Interviewer: Which surface of the target does the binder cover?

Designer: The target is a ThiS family protein from Ferrimicrobium. The binder, an antibody Fv, covers part of its sheet and the neighboring loops and helical turns, and holds its glycine-rich C-terminal tail between the heavy and light chains. All structures and outcomes here are computed predictions, with no laboratory measurement behind them.

Interviewer: The target sequence is MLVRFFGTAKALAGADSIELAVEGGTLAQLIERLGEQCGPEMKALLPFCRFANGSEVLDLSSAVPRAGELVVLPPVSGG

The starting Fv is VH: QVQLQQPGAELVQPGTSVRLSCKASGYDFDDDWVHWVKQRPGQGLEWIGEIITELGWTNYNEKFKTKATLTVDKSSSTAYMQLSSLTSEDSAVYYCTREDLDEPGRDYWGQGTLVTVSA VL: DIQMTQSPASLSASVGETVTITCRASGNEDALYAWYQQKQGKSPQLLVYNTNNLADGVPSRFSGSESGTQYSLKINSLQPEDFGSYYCQHVDQIKITFGSGTKLELK

A model of the two together, with the target as the first chain:
Amino acid sequence: MLVRFFGTAKALAGADSIELAVEGGTLAQLIERLGEQCGPEMKALLPFCRFANGSEVLDLSSAVPRAGELVVLPPVSGG
Amino acid sequence: QVQLQQPGAELVQPGTSVRLSCKASGYDFDDDWVHWVKQRPGQGLEWIGEIITELGWTNYNEKFKTKATLTVDKSSSTAYMQLSSLTSEDSAVYYCTREDLDEPGRDYWGQGTLVTVSA
Amino acid sequence: DIQMTQSPASLSASVGETVTITCRASGNEDALYAWYQQKQGKSPQLLVYNTNNLADGVPSRFSGSESGTQYSLKINSLQPEDFGSYYCQHVDQIKITFGSGTKLELK
Repeated sequence: MLVRFFGTAKALAGADSIELAVEGGTLAQLIERLGEQCGPEMKALLPFCRFANGSEVLDLSSAVPRAGELVVLPPVSGG
Repeated sequence: QVQLQQPGAELVQPGTSVRLSCKASGYDFDDDWVHWVKQRPGQGLEWIGEIITELGWTNYNEKFKTKATLTVDKSSSTAYMQLSSLTSEDSAVYYCTREDLDEPGRDYWGQGTLVTVSA
Repeated sequence: DIQMTQSPASLSASVGETVTITCRASGNEDALYAWYQQKQGKSPQLLVYNTNNLADGVPSRFSGSESGTQYSLKINSLQPEDFGSYYCQHVDQIKITFGSGTKLELK
């Protein structure tokens, strides 16, 4: 699975994207793995990010697809 | 110089639809959030929804999910909001605002469009 | 829906005073706050994003903070240009909600 980062999440990841080996599980479990791999600033940011697969927003209980792309969008101010 | 241009006013009839425009200039119209905000006269601000320009992904306040439709036209650097089935409760100023995903401490607001729904 | 309480609804103060505006939301620990200023007849402008980060060009006399479920905007040493309306904004992963507003008037 490809994880693609935008904005400040991209800066914290140090890359535009990373490849993750995903064996199923939930978005919540993926977020924990991302935080452990990308460090404490990313770990602090991820709970506030939006996550999307294609054009669909995922919630924390959503199953993460084993293939395809997950998009990580940093928090917004709404205006 | 970043600018968001909105028409100043729209006078419309109940039961019709209107499409409000928000033309961006002075920056690349990609990797941005465009948000829409409603303000009735003498009232506070209401968030309607958002669209990310590169992905076309939209997210709406549930209150407005059947009222508003957000789109972008990248070739003209213009964001649009269509309001449907207009009533007097839709009379308000409608703002578009831009947030750069790479520069979260910067926002730019249009001057707002005053929509008046008259019987 | 998130219930938000912004207080006070209005506030009279003199130039040079320090004021605090507060915003409280029920039950959501995974949210960030923003603060906006709106002068009469003008568009809103961002002051604070992500709870405690100043927006570009905002004077350091403005600050955002949190304590428990309470989020605050503090304005040290009010200047004449600071009078107007202030809105908090609750931002979570799914939606954005504005507070009811605080009108800051010259005493």

How do we name residues?

Designer: H: and L: mark the binder's heavy and light chains, and target residues have no prefix. Numbering is sequential along each chain, not by an antibody scheme. Each trial is compared with the reference, the best design so far.

Interviewer: Trial 1 is L:A31M. What happens?

Designer: Computed binding goes down. The alanine in CDR-L1 only grazes F48, and with methionine the complex cannot be placed reliably. The longer side chain may not fit, but no dependable contacts show that.

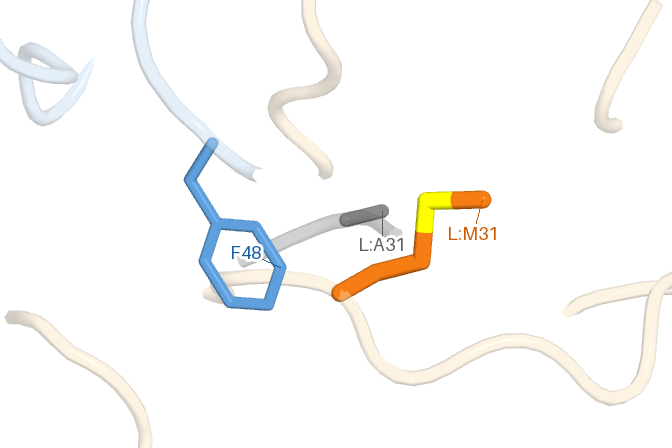
L:A31M beside F48, with the old side chain in gray, the new one in orange and the target in blue. Each close-up shows one of several predicted models, with close polar atoms joined by dashes; the text follows the consensus of the predictions, so the two can differ.

Interviewer: And L:D92E in trial 2?

Designer: The prediction is about the same. This CDR-L3 aspartate hydrogen-bonds to R50 through its own backbone, while glutamate only brushes R50. L:Q93 lets go of P47, but H:W33, H:I52 and L:I94 gain contacts, which may compensate.

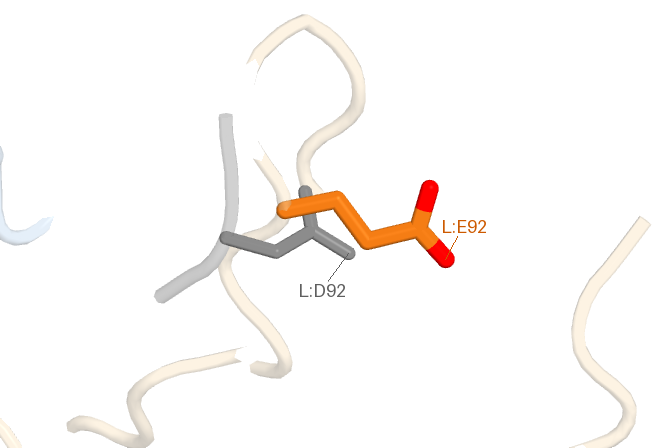
L:D92E, with no target residue near enough to draw.

Interviewer: Trial 3 puts an amide there, L:D92N.

Designer: Again computed binding hardly moves. Asparagine keeps the backbone bond to R50, while H:W33 meets R50 and H:I52 meets L73. The negative charge seems dispensable, and the starting design remains the reference.

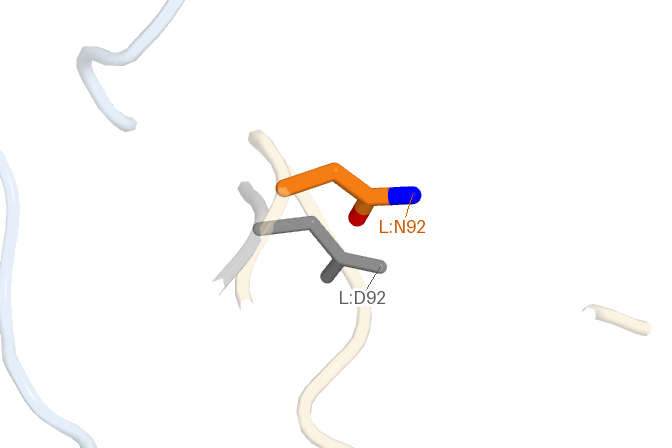
L:D92N, shown without target residues because none is close enough.

Interviewer: What does H:W57L do in trial 4?

Designer: It is favored by the calculation and becomes the reference. Both side chains rest against S55 from CDR-H2, so the differences lie elsewhere: H:W33 gains R50, H:E54 gains F6, and L:Q93 bonds to the L46 backbone. Perhaps the smaller leucine lets the Fv settle more closely.

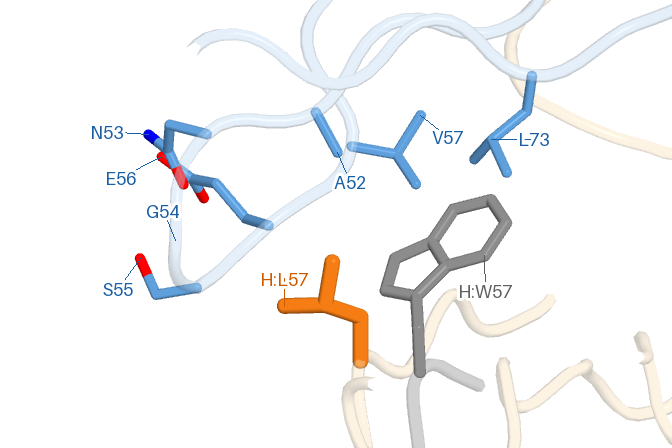
H:W57L beside the target stretch from A52 to V57, and L73.

Interviewer: Trial 5 combines H:I52A/L:I94V/L:I96E.

Designer: Computed binding goes down sharply. The three isoleucines lie against L73, D59 and G78 respectively, and without them no trustworthy arrangement emerges. Trimming two hydrophobic side chains and putting a charge near the enclosed tail could each be costly, but the effects cannot be separated.

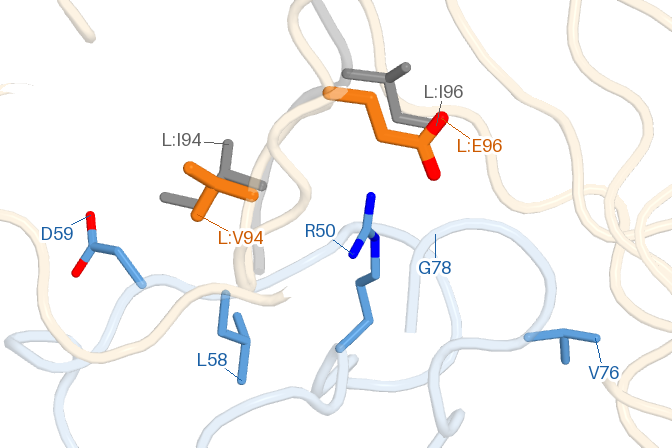
L:I96E and L:I94V with R50, L58, D59, V76 and G78.

Interviewer: How about H:L57R/L:Y49D/L:Q93R in trial 6?

Designer: That set is expected to hurt, despite new polar contacts. H:R57 trades S55 for backbone bonds to N53 and G54 and a salt bridge with E69. L:D49, in the framework, bonds to S77, which tyrosine only skims. L:R93 keeps the backbone bonds to L46, P47 and C49 and reaches L60, but no longer nestles against F48 and C49, and L:V91 loses V76. The new bonds may not repay the lost packing and the cost of shedding water from charged groups.

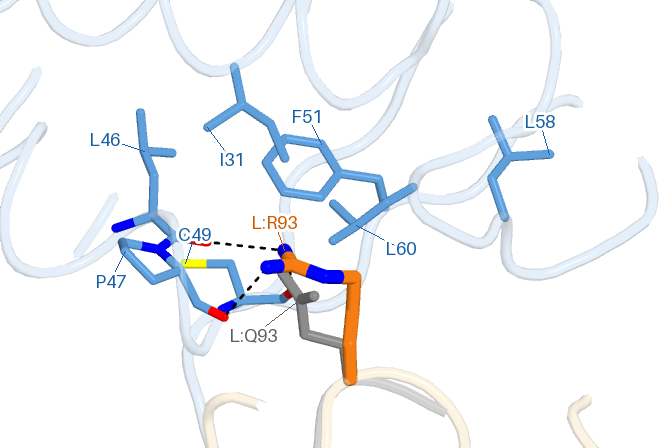
L:Q93R among target residues including L46, P47, C49 and L60.

Interviewer: Trial 7 is H:D102N.

Designer: The calculation shows no real preference. Either residue sits in CDR-H3 at the fringe of G7 and T8. The salt bridge from H:E54 to R4 disappears without an evident penalty, and the change is not kept.

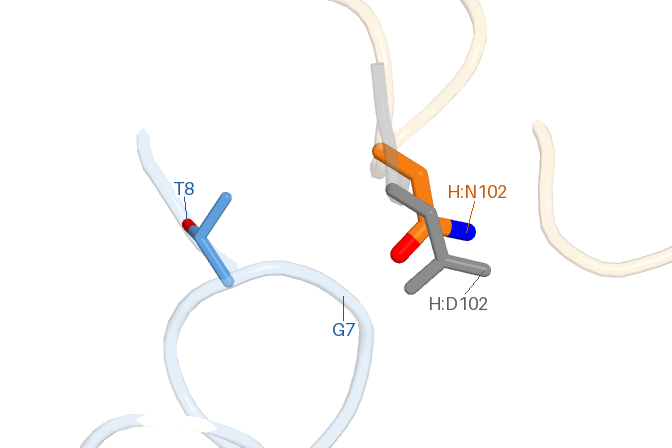
H:D102N next to G7 and T8.

Interviewer: Trial 8 uses it within H:D102N/L:D30P/L:V91T.

Designer: Computed binding goes up, and all three enter the reference. L:P30 lies against P47 and F48, which aspartate scarcely reaches, and H:N102 closes on G7. L:T91 keeps V76 but gives up S77, and H:H35, H:W109 and L:Y36 each lose a contact with the tail. A proline ring suits that nonpolar patch, so it is a plausible contributor. Since H:D102N alone is neutral, the light-chain changes probably matter, though neither is isolated.

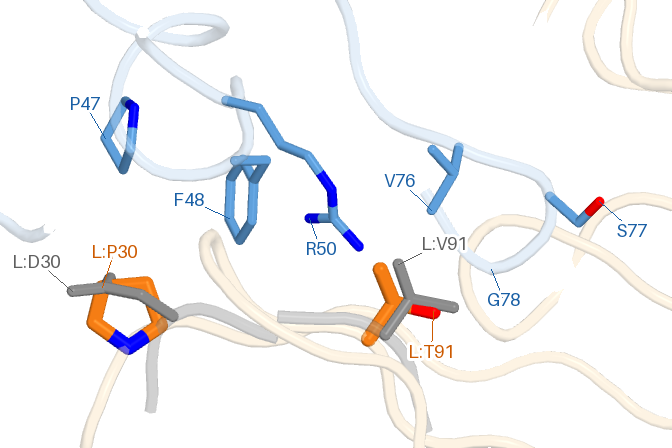
L:V91T and L:D30P with P47, F48, R50 and the tail from V76 to G78.

Interviewer: What comes of H:E54D/L:A34E/L:K95R in trial 9?

Designer: The calculation disfavors it. H:D54 preserves glutamate's contacts with R4 and F6, and L:R95 stays as marginal to R50 as lysine. L:E34 reaches further than alanine and bonds to S77, but H:E99 loses its own bond to that serine, L:T91 loses V76, and L:Q93 loses its backbone bond to R50. The added glutamate may compete for S77, although the other changes could share the blame.

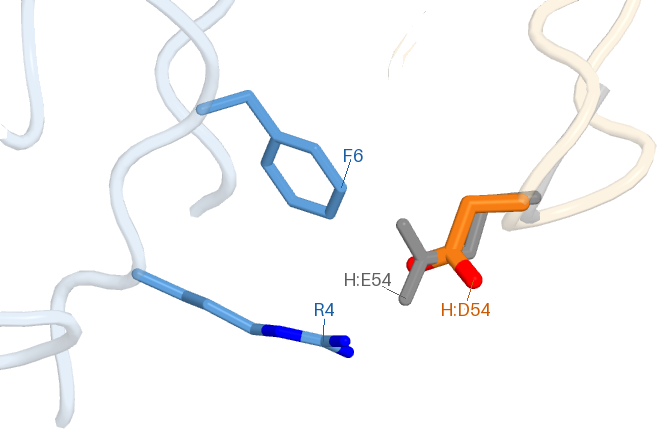
H:E54D beside R4 and F6.

Interviewer: Trial 10 stays within CDR-L3, with L:D92W/L:Q93D/L:K95Q.

Designer: These are expected to hurt. L:W92 exchanges the R50 bond for contact with L60, and L:Q95 has no stable partner. L:D93 abandons the backbone of L46, P47 and C49 and bonds to that of L60, close to the like-charged D59. L:P30 also loses P47, and L:T91 loses V76. Repulsion and the lost bonds offer a likely explanation.

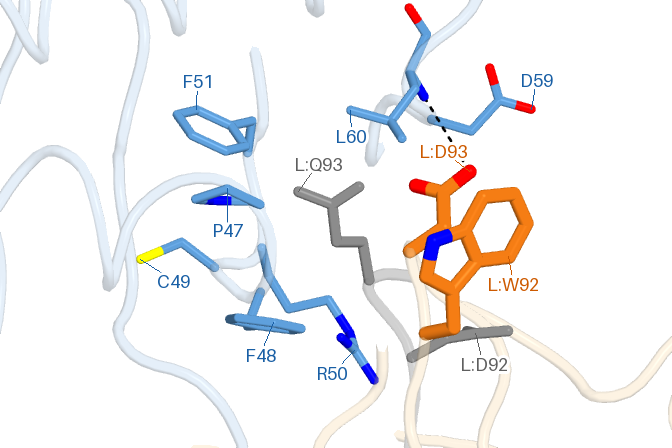
L:Q93D and L:D92W with P47 through F51, D59 and L60.

Interviewer: And H:L101V in trial 11?

Designer: Computed binding falls. This CDR-H3 leucine spans F6 and P74, and its backbone bonds to that of T8. Valine touches only G7. H:W33 picks up P74 but loses R50, and H:E99 drops a bond to S77. Valine seems too short to bridge this hydrophobic patch.

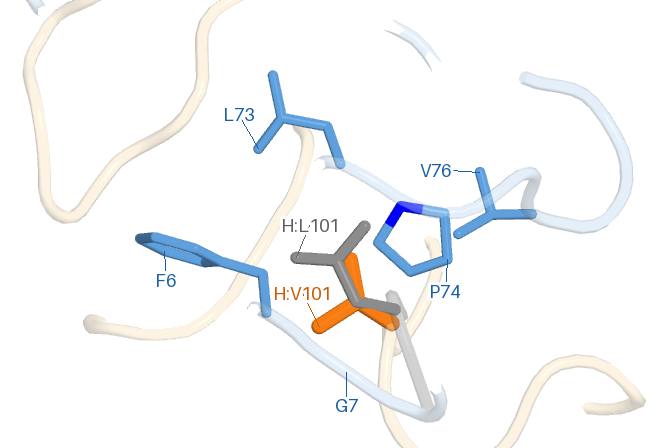
H:L101V with F6, G7, L73, P74 and V76.

Interviewer: Trial 12 tries L:I94L.

Designer: It is expected neither to help nor to hurt. Both isomers lean on D59, so the branching appears unimportant. H:H35 loses V76 and L:Q93 its backbone bond to R50 at no clear cost. Isoleucine stays.

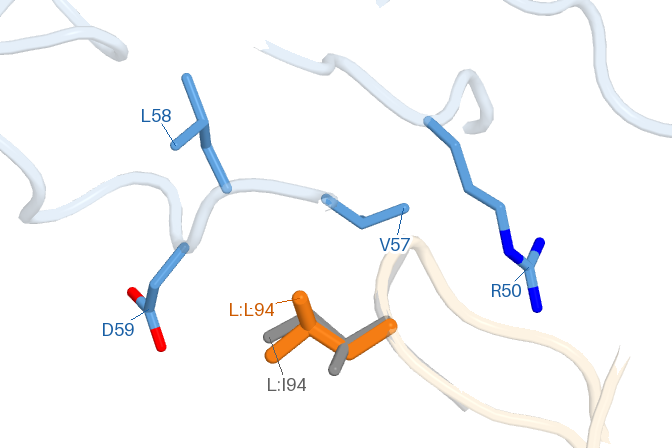
L:I94L near R50, V57, L58 and D59.

Interviewer: What about L:Q93K in trial 13?

Designer: Lysine is disfavored by the calculation. Glutamine bonds to the backbone of L46, P47 and C49 and fits against P47, F48 and L60. Lysine keeps just the P47 bond and the L60 contact, while H:E99 shifts from S77 toward G79. A neutral amide, able to donate and accept hydrogen bonds, apparently fits this site well. That agrees with the arginine and aspartate results, though those involve other changes.

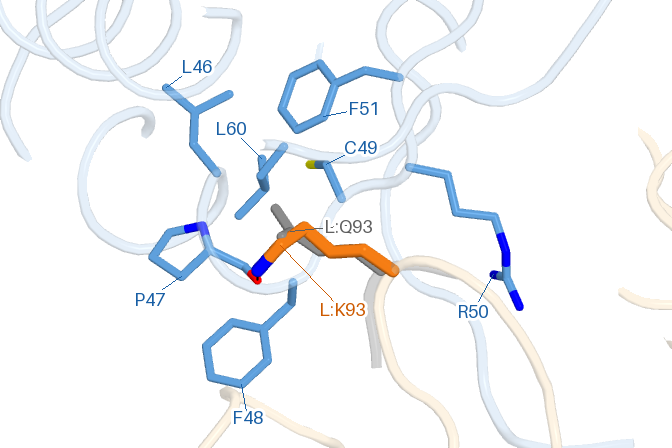
L:Q93K with L46 through F51 and L60.

Interviewer: Trial 14 is H:L55I.

Designer: Computed binding holds roughly level, so leucine stays. Isoleucine keeps F6 from CDR-H2 but loses V71, and the backbone bond from L:Q93 to R50 lapses. Neither loss seems decisive.

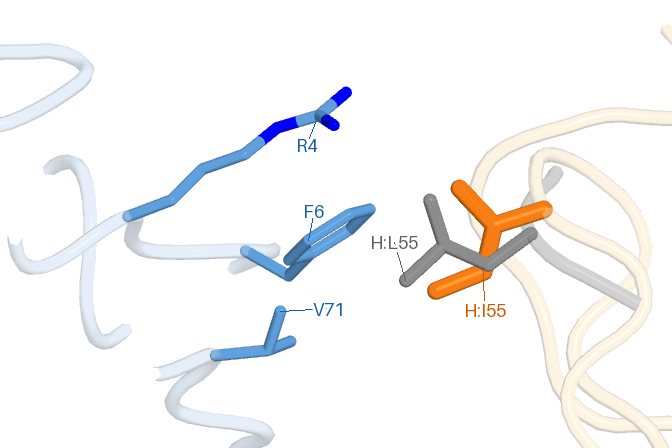
H:L55I with R4, F6 and V71.

Interviewer: Trial 15 returns to L:D92N, on the current reference.

Designer: The prediction is essentially unchanged here too. The bond to R50 persists, as one would expect of a backbone interaction, and the aspartate is retained.

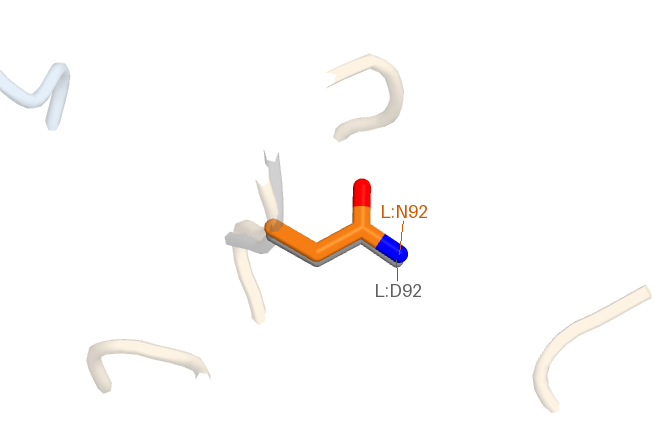
L:D92N, with no target residue within drawing range.

Interviewer: How does H:L55M/H:N102F/L:L32G fare in trial 16?

Designer: Down goes computed binding. H:M55 keeps V71 but leaves F6, and H:F102 reaches only G7, as asparagine does. In CDR-L1, glycine removes a leucine that lies against F48, P75 and G78. L:Q93 loosens from L46 and P47, though L:I94 gains V57 and L58. Lost hydrophobic cover is a reasonable explanation, without singling out one change.

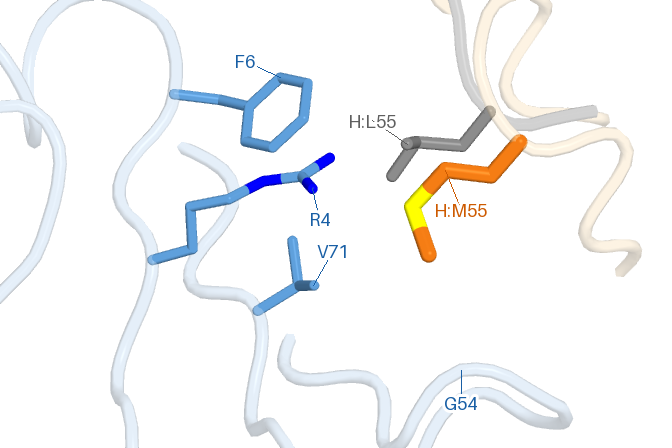
H:L55M with R4, F6, G54 and V71.

Interviewer: Trial 17 is H:D107V.

Designer: This is expected to help, and it joins the reference. In the preceding reference, this CDR-H3 aspartate has no lasting target contact, whereas valine sits against G78. L:Q89 also meets G78, and the H:G105 backbone bonds to S77, while contacts from H:E54 to F6, H:L55 to V71 and H:E99 to V76 fade. A small nonpolar group probably suits the glycine tail, and removing an acid near the target's terminal carboxylate may contribute.

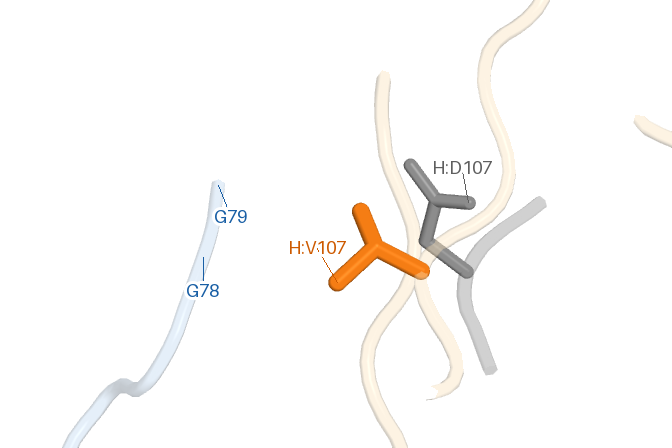
H:D107V beside G78 and G79.

Interviewer: And L:K95T in trial 18?

Designer: The calculation rates it about even. Lysine and threonine both lie at the edge of R50's reach, so the position seems to contribute little. Lysine stays.

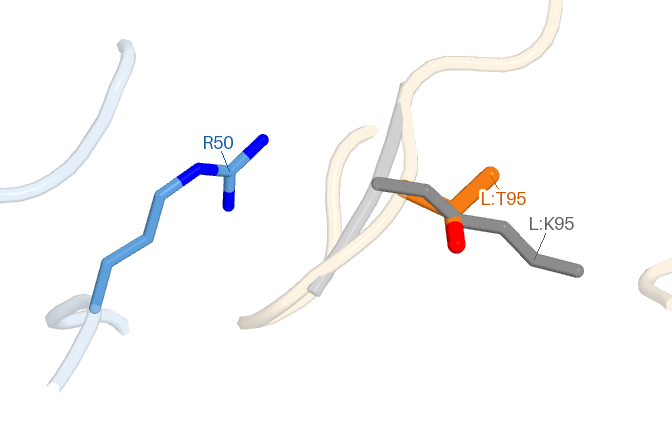
L:K95T near R50.

Interviewer: Which design is best overall?

Designer: The one from trial 17, carrying H:W57L/H:D102N/H:D107V/L:D30P/L:V91T. Its computed binding is far above the starting design's, although confidence in the predicted interface is only moderate.

Its sequence is VH: QVQLQQPGAELVQPGTSVRLSCKASGYDFDDDWVHWVKQRPGQGLEWIGEIITELGLTNYNEKFKTKATLTVDKSSSTAYMQLSSLTSEDSAVYYCTREDLNEPGRVYWGQGTLVTVSA VL: DIQMTQSPASLSASVGETVTITCRASGNEPALYAWYQQKQGKSPQLLVYNTNNLADGVPSRFSGSESGTQYSLKINSLQPEDFGSYYCQHTDQIKITFGSGTKLELK

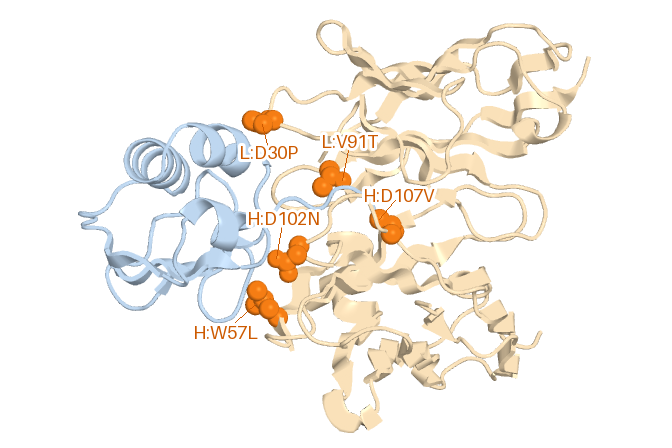
The final complex, with the target in pale blue, the binder in pale orange and side chains that differ from the start as orange spheres.

Interviewer: So what does this target want from a binder?

Designer: The predictions favor a close fit around the tail from V76 to G79. H:E99, L:Y36 and the H:G105 backbone supply hydrogen bonds, while H:W33, H:H35 and L:T91 cover V76, and the small, nonpolar H:V107 meets G78.

On one flank, they favor leucine's reach at H:101 toward P74, with aliphatic residues at H:52 and H:55 over L73 and F6, and leucine over tryptophan at H:57. On the other, they favor glutamine at L:93 for the backbone around P47, with L:P30 and L:L32 providing nonpolar cover for F48, though those two are only varied alongside other changes. H:E50 supplies the acid that pairs with R50. Modest substitutions at L:92, L:94 and L:95 are tolerated.

The predictions argue against methionine at L:31, shortening H:101 and putting a charge at L:93. Combinations that strip hydrophobic contacts or add acids near the tail are also disfavored, even when they create new hydrogen bonds.